Side-chain swaps in a nanobody against a DUF2249 protein

The target is a DUF2249 domain-containing protein from Halobacteria. Its site consists of an acidic strand, flanked by a helix and by a stretch near the N-terminus.

Target sequence: MEPSMLDRTDAPTDRPTDHLDVRSLGPPEPLQRTLERLAELPDETVLLQRNDRVPRFLFPKLDDRGYAYETLERDDDVVTAIWKP

Starting nanobody sequence: EVQLVESGGGLVQPGGSLRLSCAASGFYFRHLPMSWVRQAPGKGLEWVATIGSRGRRKDYVDSVKGRFTISRDNAKKSLYLQMNSLRAEDTAVYYCARAFARRGDFRYRGQGTLVTVSS

In silico complex, binder last:
């Protein structure tokens, strides 16, 4: 996600970002890889997950772990910003 | 099965106010930014405002800044547009929509609610 797109979301724009592209992965890898990455990241880092679809099964897991998140749909992909509020 | 249902439109005099509502269902509302768009008679769609998923970021087209306020209630899966100091040029069908990266992309919008500003 380009910085100008984060400006259209509630995601923090002044924190470090990490990127994870899961479009080439089959279930359950997108979910597993995303949760594993989040567990490794510093609390201040915003994860930008790039997927070929809205990652609806991820959302309850994020809610359970206290993350904030916001999804922005694009023509050919979906980006979800994930952060500690 | 995604549904967006707008309401609150009507006839109002210049300088008046209206509050539009949008009820959302069939998707995970609280993770998406949402937009209001409008279509004046005989014109194309115009982006009006966008609100972030937690209601912190709010952006408006210049012509409505200071007059319109976008808001949301995630518990009620509802989106709102408070329109004050209405002008004749605000006459349009107003739609709520899921926001896309491109502001001109309104693929998922409701059927709209008509606002007419006229003496």
């Amino acid at each position: 996600m380009e910085p100008s797109m984060l400006d259209r979301t509630d995601a923090p724009t002044d924190r470090p970002t990490d990127h994870l592209d899961v479009r080439s992965l089959g279930p359950p890898e997108p979910l597993q890889r995303t949760l594993e990455r989040l567990a490794e990241l510093p609390d201040e880092t915003v994860l930008l997950q790039r997927n070929d679809r809205v990652p609806r099964f991820l959302f309850p897991k994020l809610d359970d772990r206290g993350y904030a998140y916001e999804t922005l749909e694009r023509d050919d992909d979906v980006v979800t910003a994930i952060w500690k509020p | 099965e995604v549904q967006l249902v707008e309401s609150g439109g009507g006839l109002v005099q210049p300088g008046g106010s209206l509050r539009l509502s949008c009820a959302a269902s069939g998707f995970y509302f609280r993770h998406l930014p949402m937009s209001w768009v409008r279509q004046a008679p005989g014109k194309g769609l115009e982006w009006v405002a966008t609100i972030g998923s937690r209601g912190r970021r709010k952006d408006y087209v210049d012509s409505v800044k200071g007059r319109f306020t976008i808001s949301r209630d995630n518990a009620k899966k509802s989106l709102y547009l408070q329109m004050n100091s209405l002008r004749a040029e605000d006459t349009a069908v107003y739609y709520c929509a899921r926001a896309f990266a491109r502001r001109g992309d309104f693929r998922y919008r409701g059927q709209g609610t008509l606002v007419t500003v006229s003496s």

All structures and binding effects described here are computed, not measured. Residues are numbered sequentially along each chain, not by an antibody scheme.

The nanobody starts with all three binding loops on the target. In CDR1, H31 makes a backbone-to-backbone hydrogen bond with target T71. CDR2 holds target D10 and E70. In CDR3, A101 pairs its backbone with that of target E73, while R98 and R107 form salt bridges with target E73 and D75. Each variant is made from the best design so far, called the parent, and is compared with it.

The first variant combines Y28→M, G52→H, S53→F and F100→Y, and comes out far behind in the prediction. In the parent, binder G52 lies close to target D10 and E70, and binder S53 hydrogen-bonds to that glutamate. Two rings may be too bulky here, but the variant has no reliable pose in which to check.

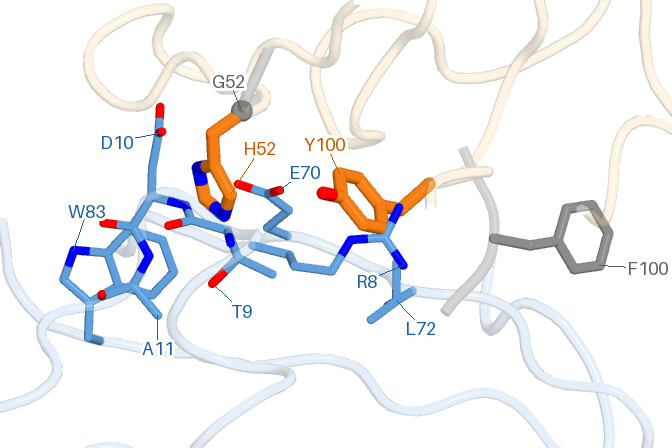
F100→Y and G52→H laid onto the parent's pose near target D10, E70 and L72, with old side chains gray, new ones orange and target residues blue. In every panel, a dashed line is a polar contact in that particular model; only those that persist from model to model count as bonds in the text.

With Y28→W, G52→S, R98→Y and R103→W, the design comes out behind. Its placement on the target is uncertain. Removing binder R103 could ease repulsion from target R8, but tyrosine cannot replace the salt bridge from binder R98 to target E73, which is one plausible cost.

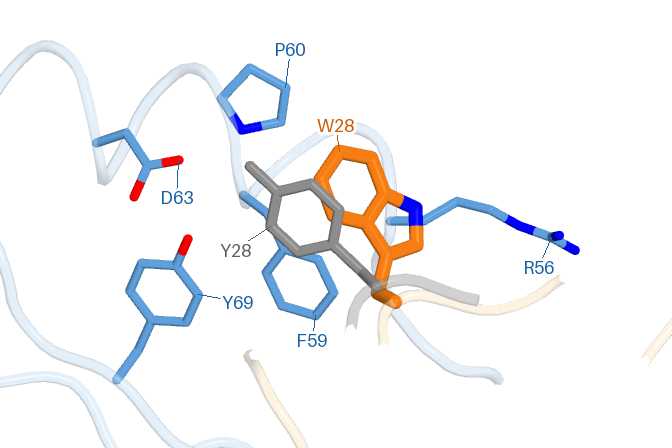
Y28→W near target F59, P60 and D63.

The pair R54→K and R103→S falls far behind in the prediction. Binder R54 originally rests on target A68 and bonds to target D10 through its backbone, while binder R103 lies against target R8. No dependable pose emerges, and the old contacts do not explain so large a drop.

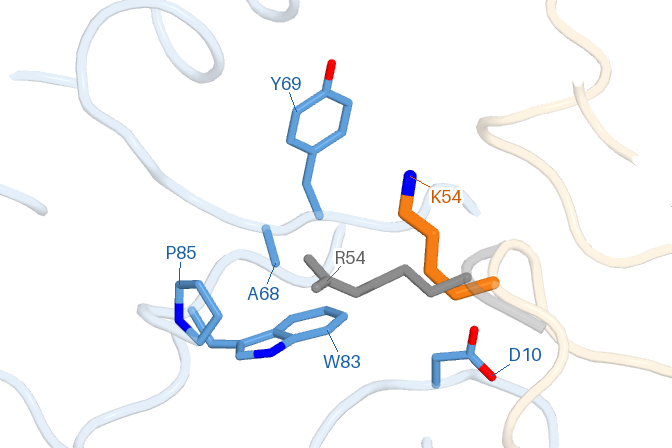
R54→K near target D10, A68 and W83.

A variant carrying S53→M, A101→K, R102→E and R107→E also lands far behind, without a settled pose. Reversing the charge of binder R107 would put an acid opposite its former partner, target D75. Lysine may also be too long for the place where binder A101 sits against target L72 and R74.

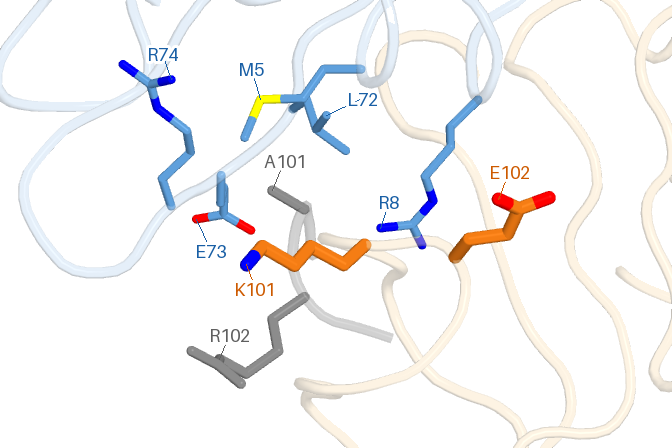
A101→K and R102→E laid onto the parent's pose near target R8, L72, E73 and R74.

Together, H31→N, L32→F, F100→Y and R103→S come out behind. The swaps alter CDR1 packing against target F59, Y69 and T71, along with CDR3 packing against target E73 and R8. With the new contacts unresolved, no single swap can be blamed.

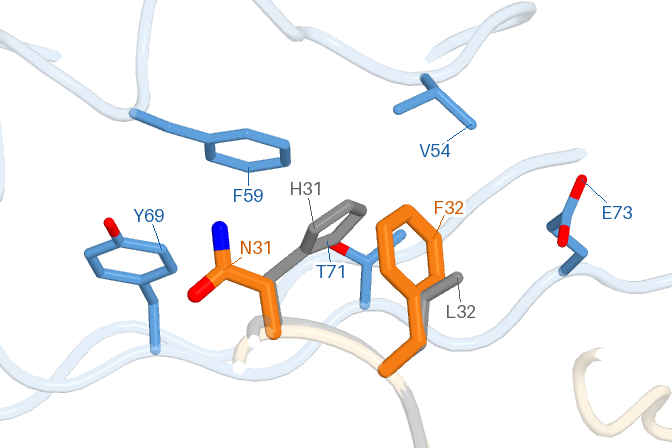
H31→N and L32→F near target V54, F59, Y69 and T71.

Swapping H31→Y and P33→A puts the design behind in the prediction. Tyrosine needs more room than histidine beside target F59 and Y69, and alanine gives up the rigid proline ring that rests on target E70. Either might unsettle CDR1, though the modelled complex is too uncertain to show it.

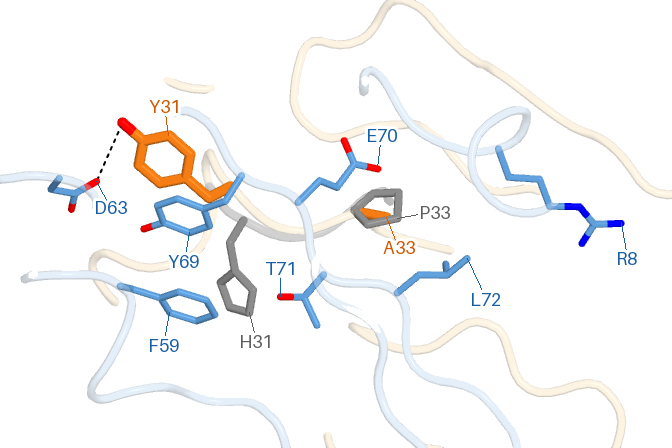
H31→Y and P33→A near target F59, Y69 and E70.

The combination of P33→V and A101→Y likewise comes out behind, with no clear placement. Both original residues lie directly on the target strand, the proline at E70 and the alanine at L72 to R74. A looser CDR1 or a crowded CDR3 could account for the loss.

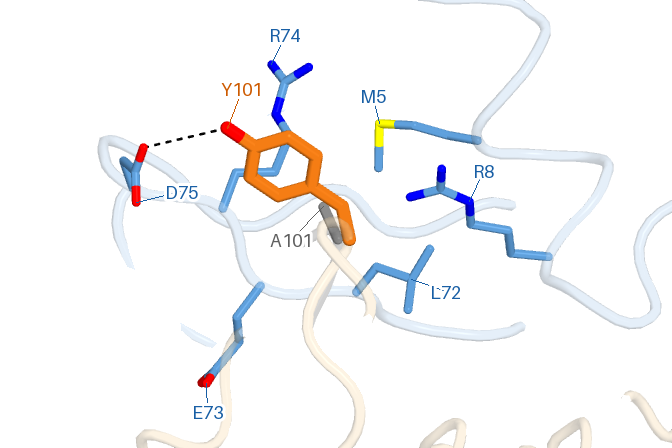
A101→Y near target R8, L72, E73 and R74.

On its own, L32→F comes out far ahead in the prediction. Leucine packs only against target T71, whereas phenylalanine also reaches target V54, suggesting that the ring covers nonpolar surface the leucine leaves open. Nearby, binder H31 gains hydrogen bonds to target Y69 and leaves target F59, and the salt bridge from binder R107 to target D75 is lost. This variant becomes the parent. The same swap appears in an earlier losing group, so a group's result is no verdict on each member.

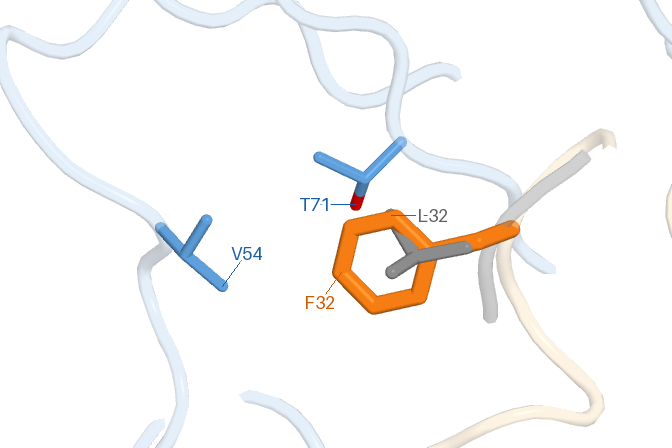
L32→F beside target V54 and T71.

The set S53→L, R57→S, F100→L and Y108→H ends up far behind this parent and cannot be placed with confidence. Leucine adds bulk against target E70, serine lacks the arginine's reach along target D7 and R8, and the ring covering target E73 to D75 is gone. Any of these could contribute.

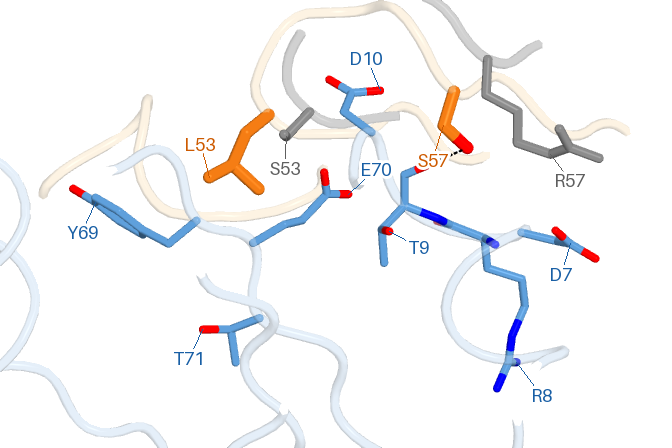
R57→S and S53→L near target D7, R8, D10 and E70.

Two swaps to alanine, H31→A and S53→A, move the design far ahead in the prediction. Binder A31 gives up the histidine's hydrogen bonds to target Y69, but packs against target F59 and Y69 and keeps the backbone pairing with T71. Binder A53 loses the hydroxyl bond to target E70 and a backbone bond to D10, yet still holds E70 through its backbone. Elsewhere, binder Y28 gains a hydrogen bond to target D63, and binder R54 settles against target A68 and W83. Smaller side chains may let the loops seat better, although the two effects cannot be separated. Both swaps are carried forward.

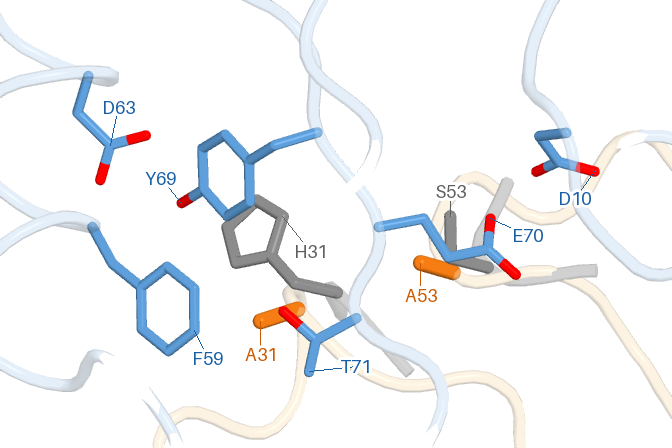
H31→A and S53→A near target F59, Y69, E70 and T71.

With R30→K, the prediction is about level with the parent. Lysine keeps the salt bridge to target D63, and binder Y28 picks up a contact with target Y69. Either positive side chain seems to serve here, and the parent retains R30.

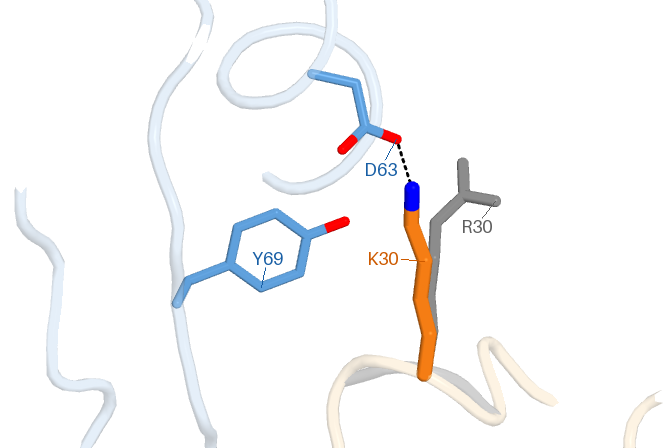
R30→K beside target D63 and Y69.

The swap A101→S also makes little predicted difference. Serine preserves the backbone pairing with target E73 and the packing on R74, while contacts with target R8 and L72 drop away. The backbone pairing may be what matters most, and alanine stays in the parent.

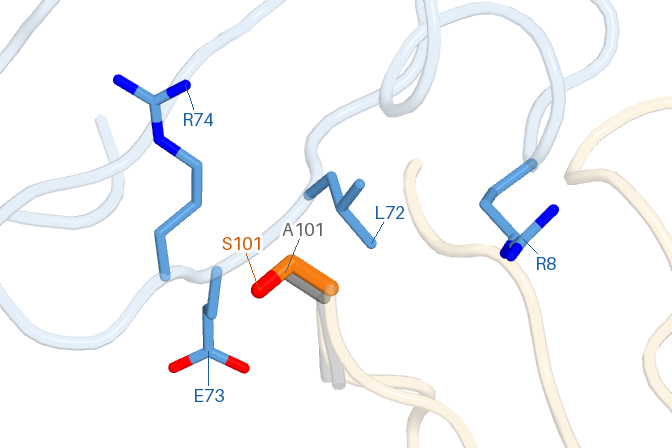
A101→S near target R8, L72, E73 and R74.

A variant with Y28→T, G52→T, R54→G and R57→K comes out ahead. Where glycine only grazes the target, binder T52 packs against target T9 and D10 and hydrogen-bonds to the aspartate, a good match for a short side chain with a hydroxyl. The other positions shed contacts. Binder T28 keeps only target F59, G54 keeps only its backbone bond to target D10, and K57 leaves target R8 and D10 while bonding to the backbone of D7 and T9. Binder F32 and P33 also gain contact with target E73 and L72, respectively. No swap is isolated, and all four pass into the new parent.

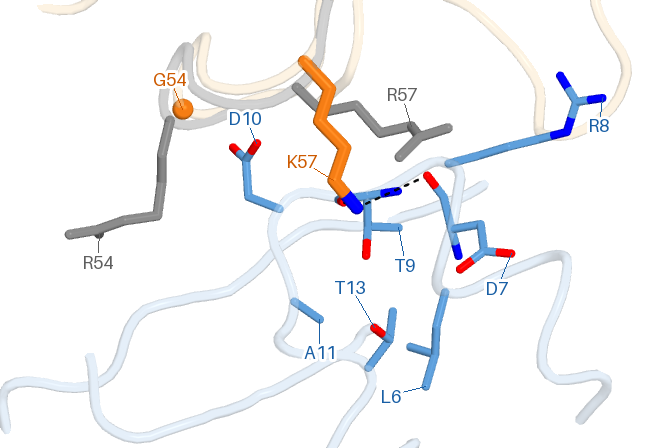
R57→K and R54→G near target D7, R8, T9 and D10.

The single swap A53→N falls behind in the prediction. Asparagine adds a hydrogen bond to the backbone of target Y69, but binder F32 and P33 lose their contacts with target E73 and L72. The larger side chain appears to gain its bond at the expense of CDR1's fit along the strand.

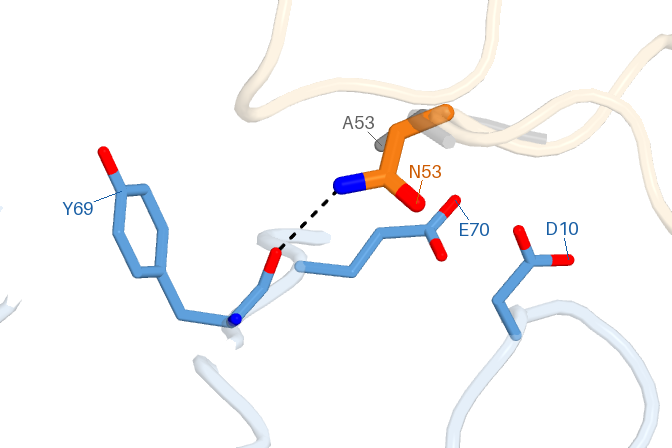
A53→N near target D10, Y69 and E70.

At the same position, A53→K comes out behind as well. Lysine adds packing against target D10 and Y69, yet forms no salt bridge despite the neighbouring acids. The same CDR1 contacts disappear, along with the packing of binder T52 on target D10. Size seems to count for more than charge here.

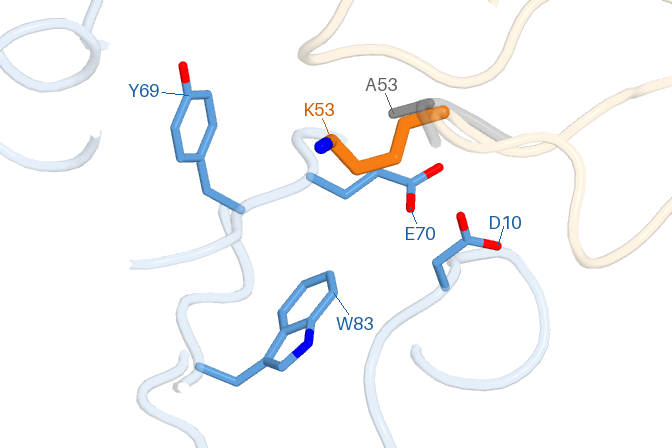
A53→K near target D10, Y69, E70 and W83.

Making the swap A31→N leaves the design far behind. The backbone pairing with target T71 survives, but neither this residue nor binder T28 now touches target F59. Binder F32 also loses target E73, and T52 its packing on target D10. A polar amide probably suits this aromatic patch less well than a compact methyl group.

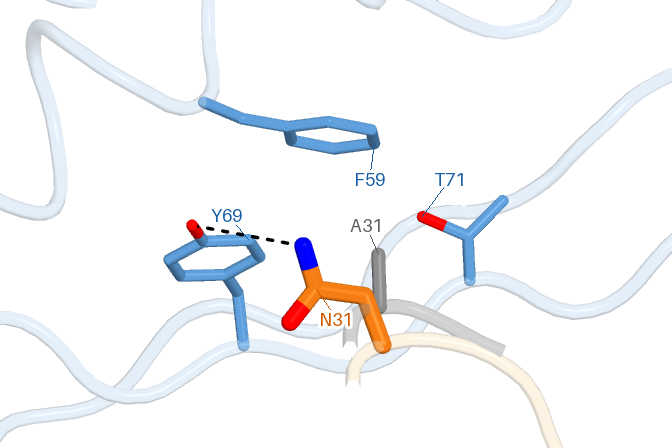
A31→N beside target F59, Y69 and T71.

Combining R30→H, A31→K, A53→N and R103→Q gives a variant far behind in the prediction, with no trustworthy pose. It enlarges both alanines, one through a swap already unfavorable alone. Histidine, being mostly neutral, is also unlikely to maintain the salt bridge from binder R30 to target D63.

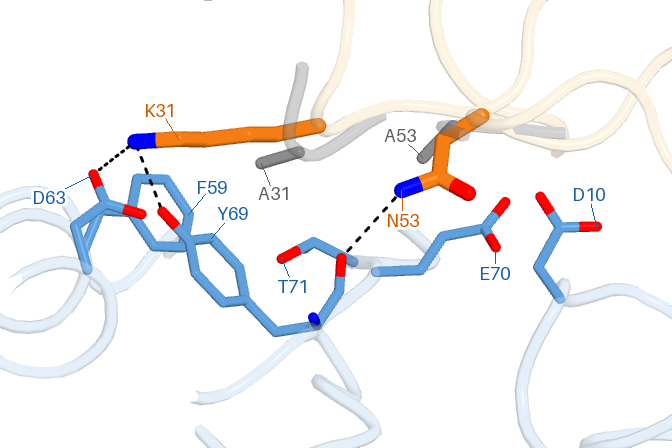
A31→K and A53→N near target F59, Y69, E70 and T71.

Restoring two starting residues, F32→L and K57→R, puts the design behind. Leucine keeps target T71 but loses V54 and E73, and arginine retains only a bond to the backbone of target T9. The result agrees with the earlier predicted gain from phenylalanine, though the share due to arginine is unknown.

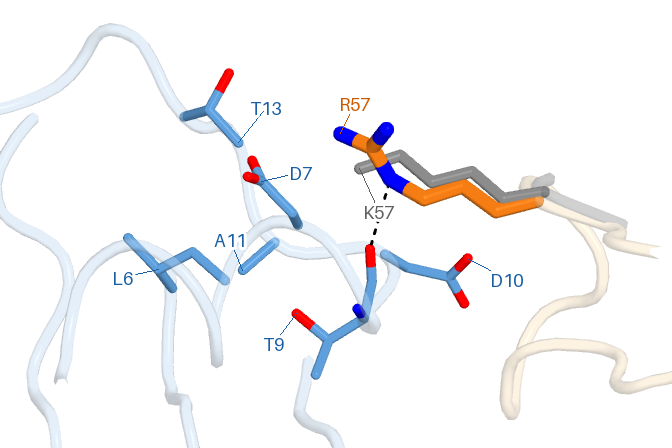
K57→R near target D7, T9 and D10.

The best design overall carries Y28→T, H31→A, L32→F, G52→T, S53→A, R54→G and R57→K. It comes out far ahead of the starting nanobody in the prediction, with a confidently modelled interface.

Final nanobody sequence: EVQLVESGGGLVQPGGSLRLSCAASGFTFRAFPMSWVRQAPGKGLEWVATITAGGRKKDYVDSVKGRFTISRDNAKKSLYLQMNSLRAEDTAVYYCARAFARRGDFRYRGQGTLVTVSS

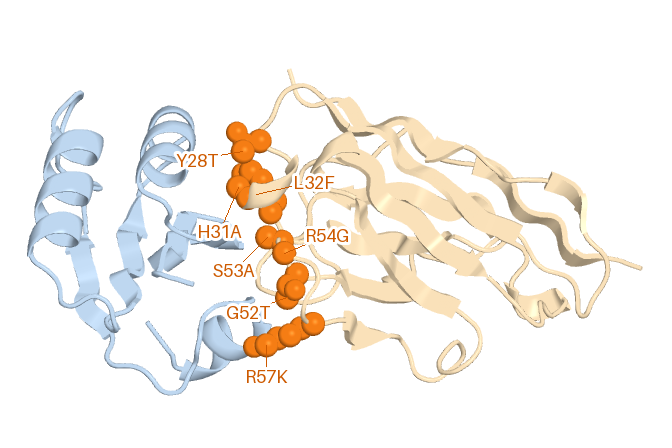
The whole final complex, with the target pale blue, the binder pale orange and side chains that differ from the start as orange spheres.

Against this target, the predictions favor a binder whose backbone lies close along the strand, with positions 31, 53 and 101 bonding to target T71, E70 and E73. Alanine suits all three, and serine does about as well at 101. Binder position 32 is the place for a larger nonpolar side chain, and phenylalanine reaching target V54 is the clearest single gain. In CDR2, the favored combination of T52, G54 and K57 holds the target from D7 to D10.

Around this core, the best model sets positive side chains against the target's acids: binder R30 at target D63, where lysine also serves, R98 and R107 at target E73, and R102 at target D75. The predictions disfavor larger residues at binder positions 31 and 53, even when they offer an extra hydrogen bond. Bulk at 101 and acids in place of the CDR3 arginines also look best avoided, although that evidence comes only from combined swaps.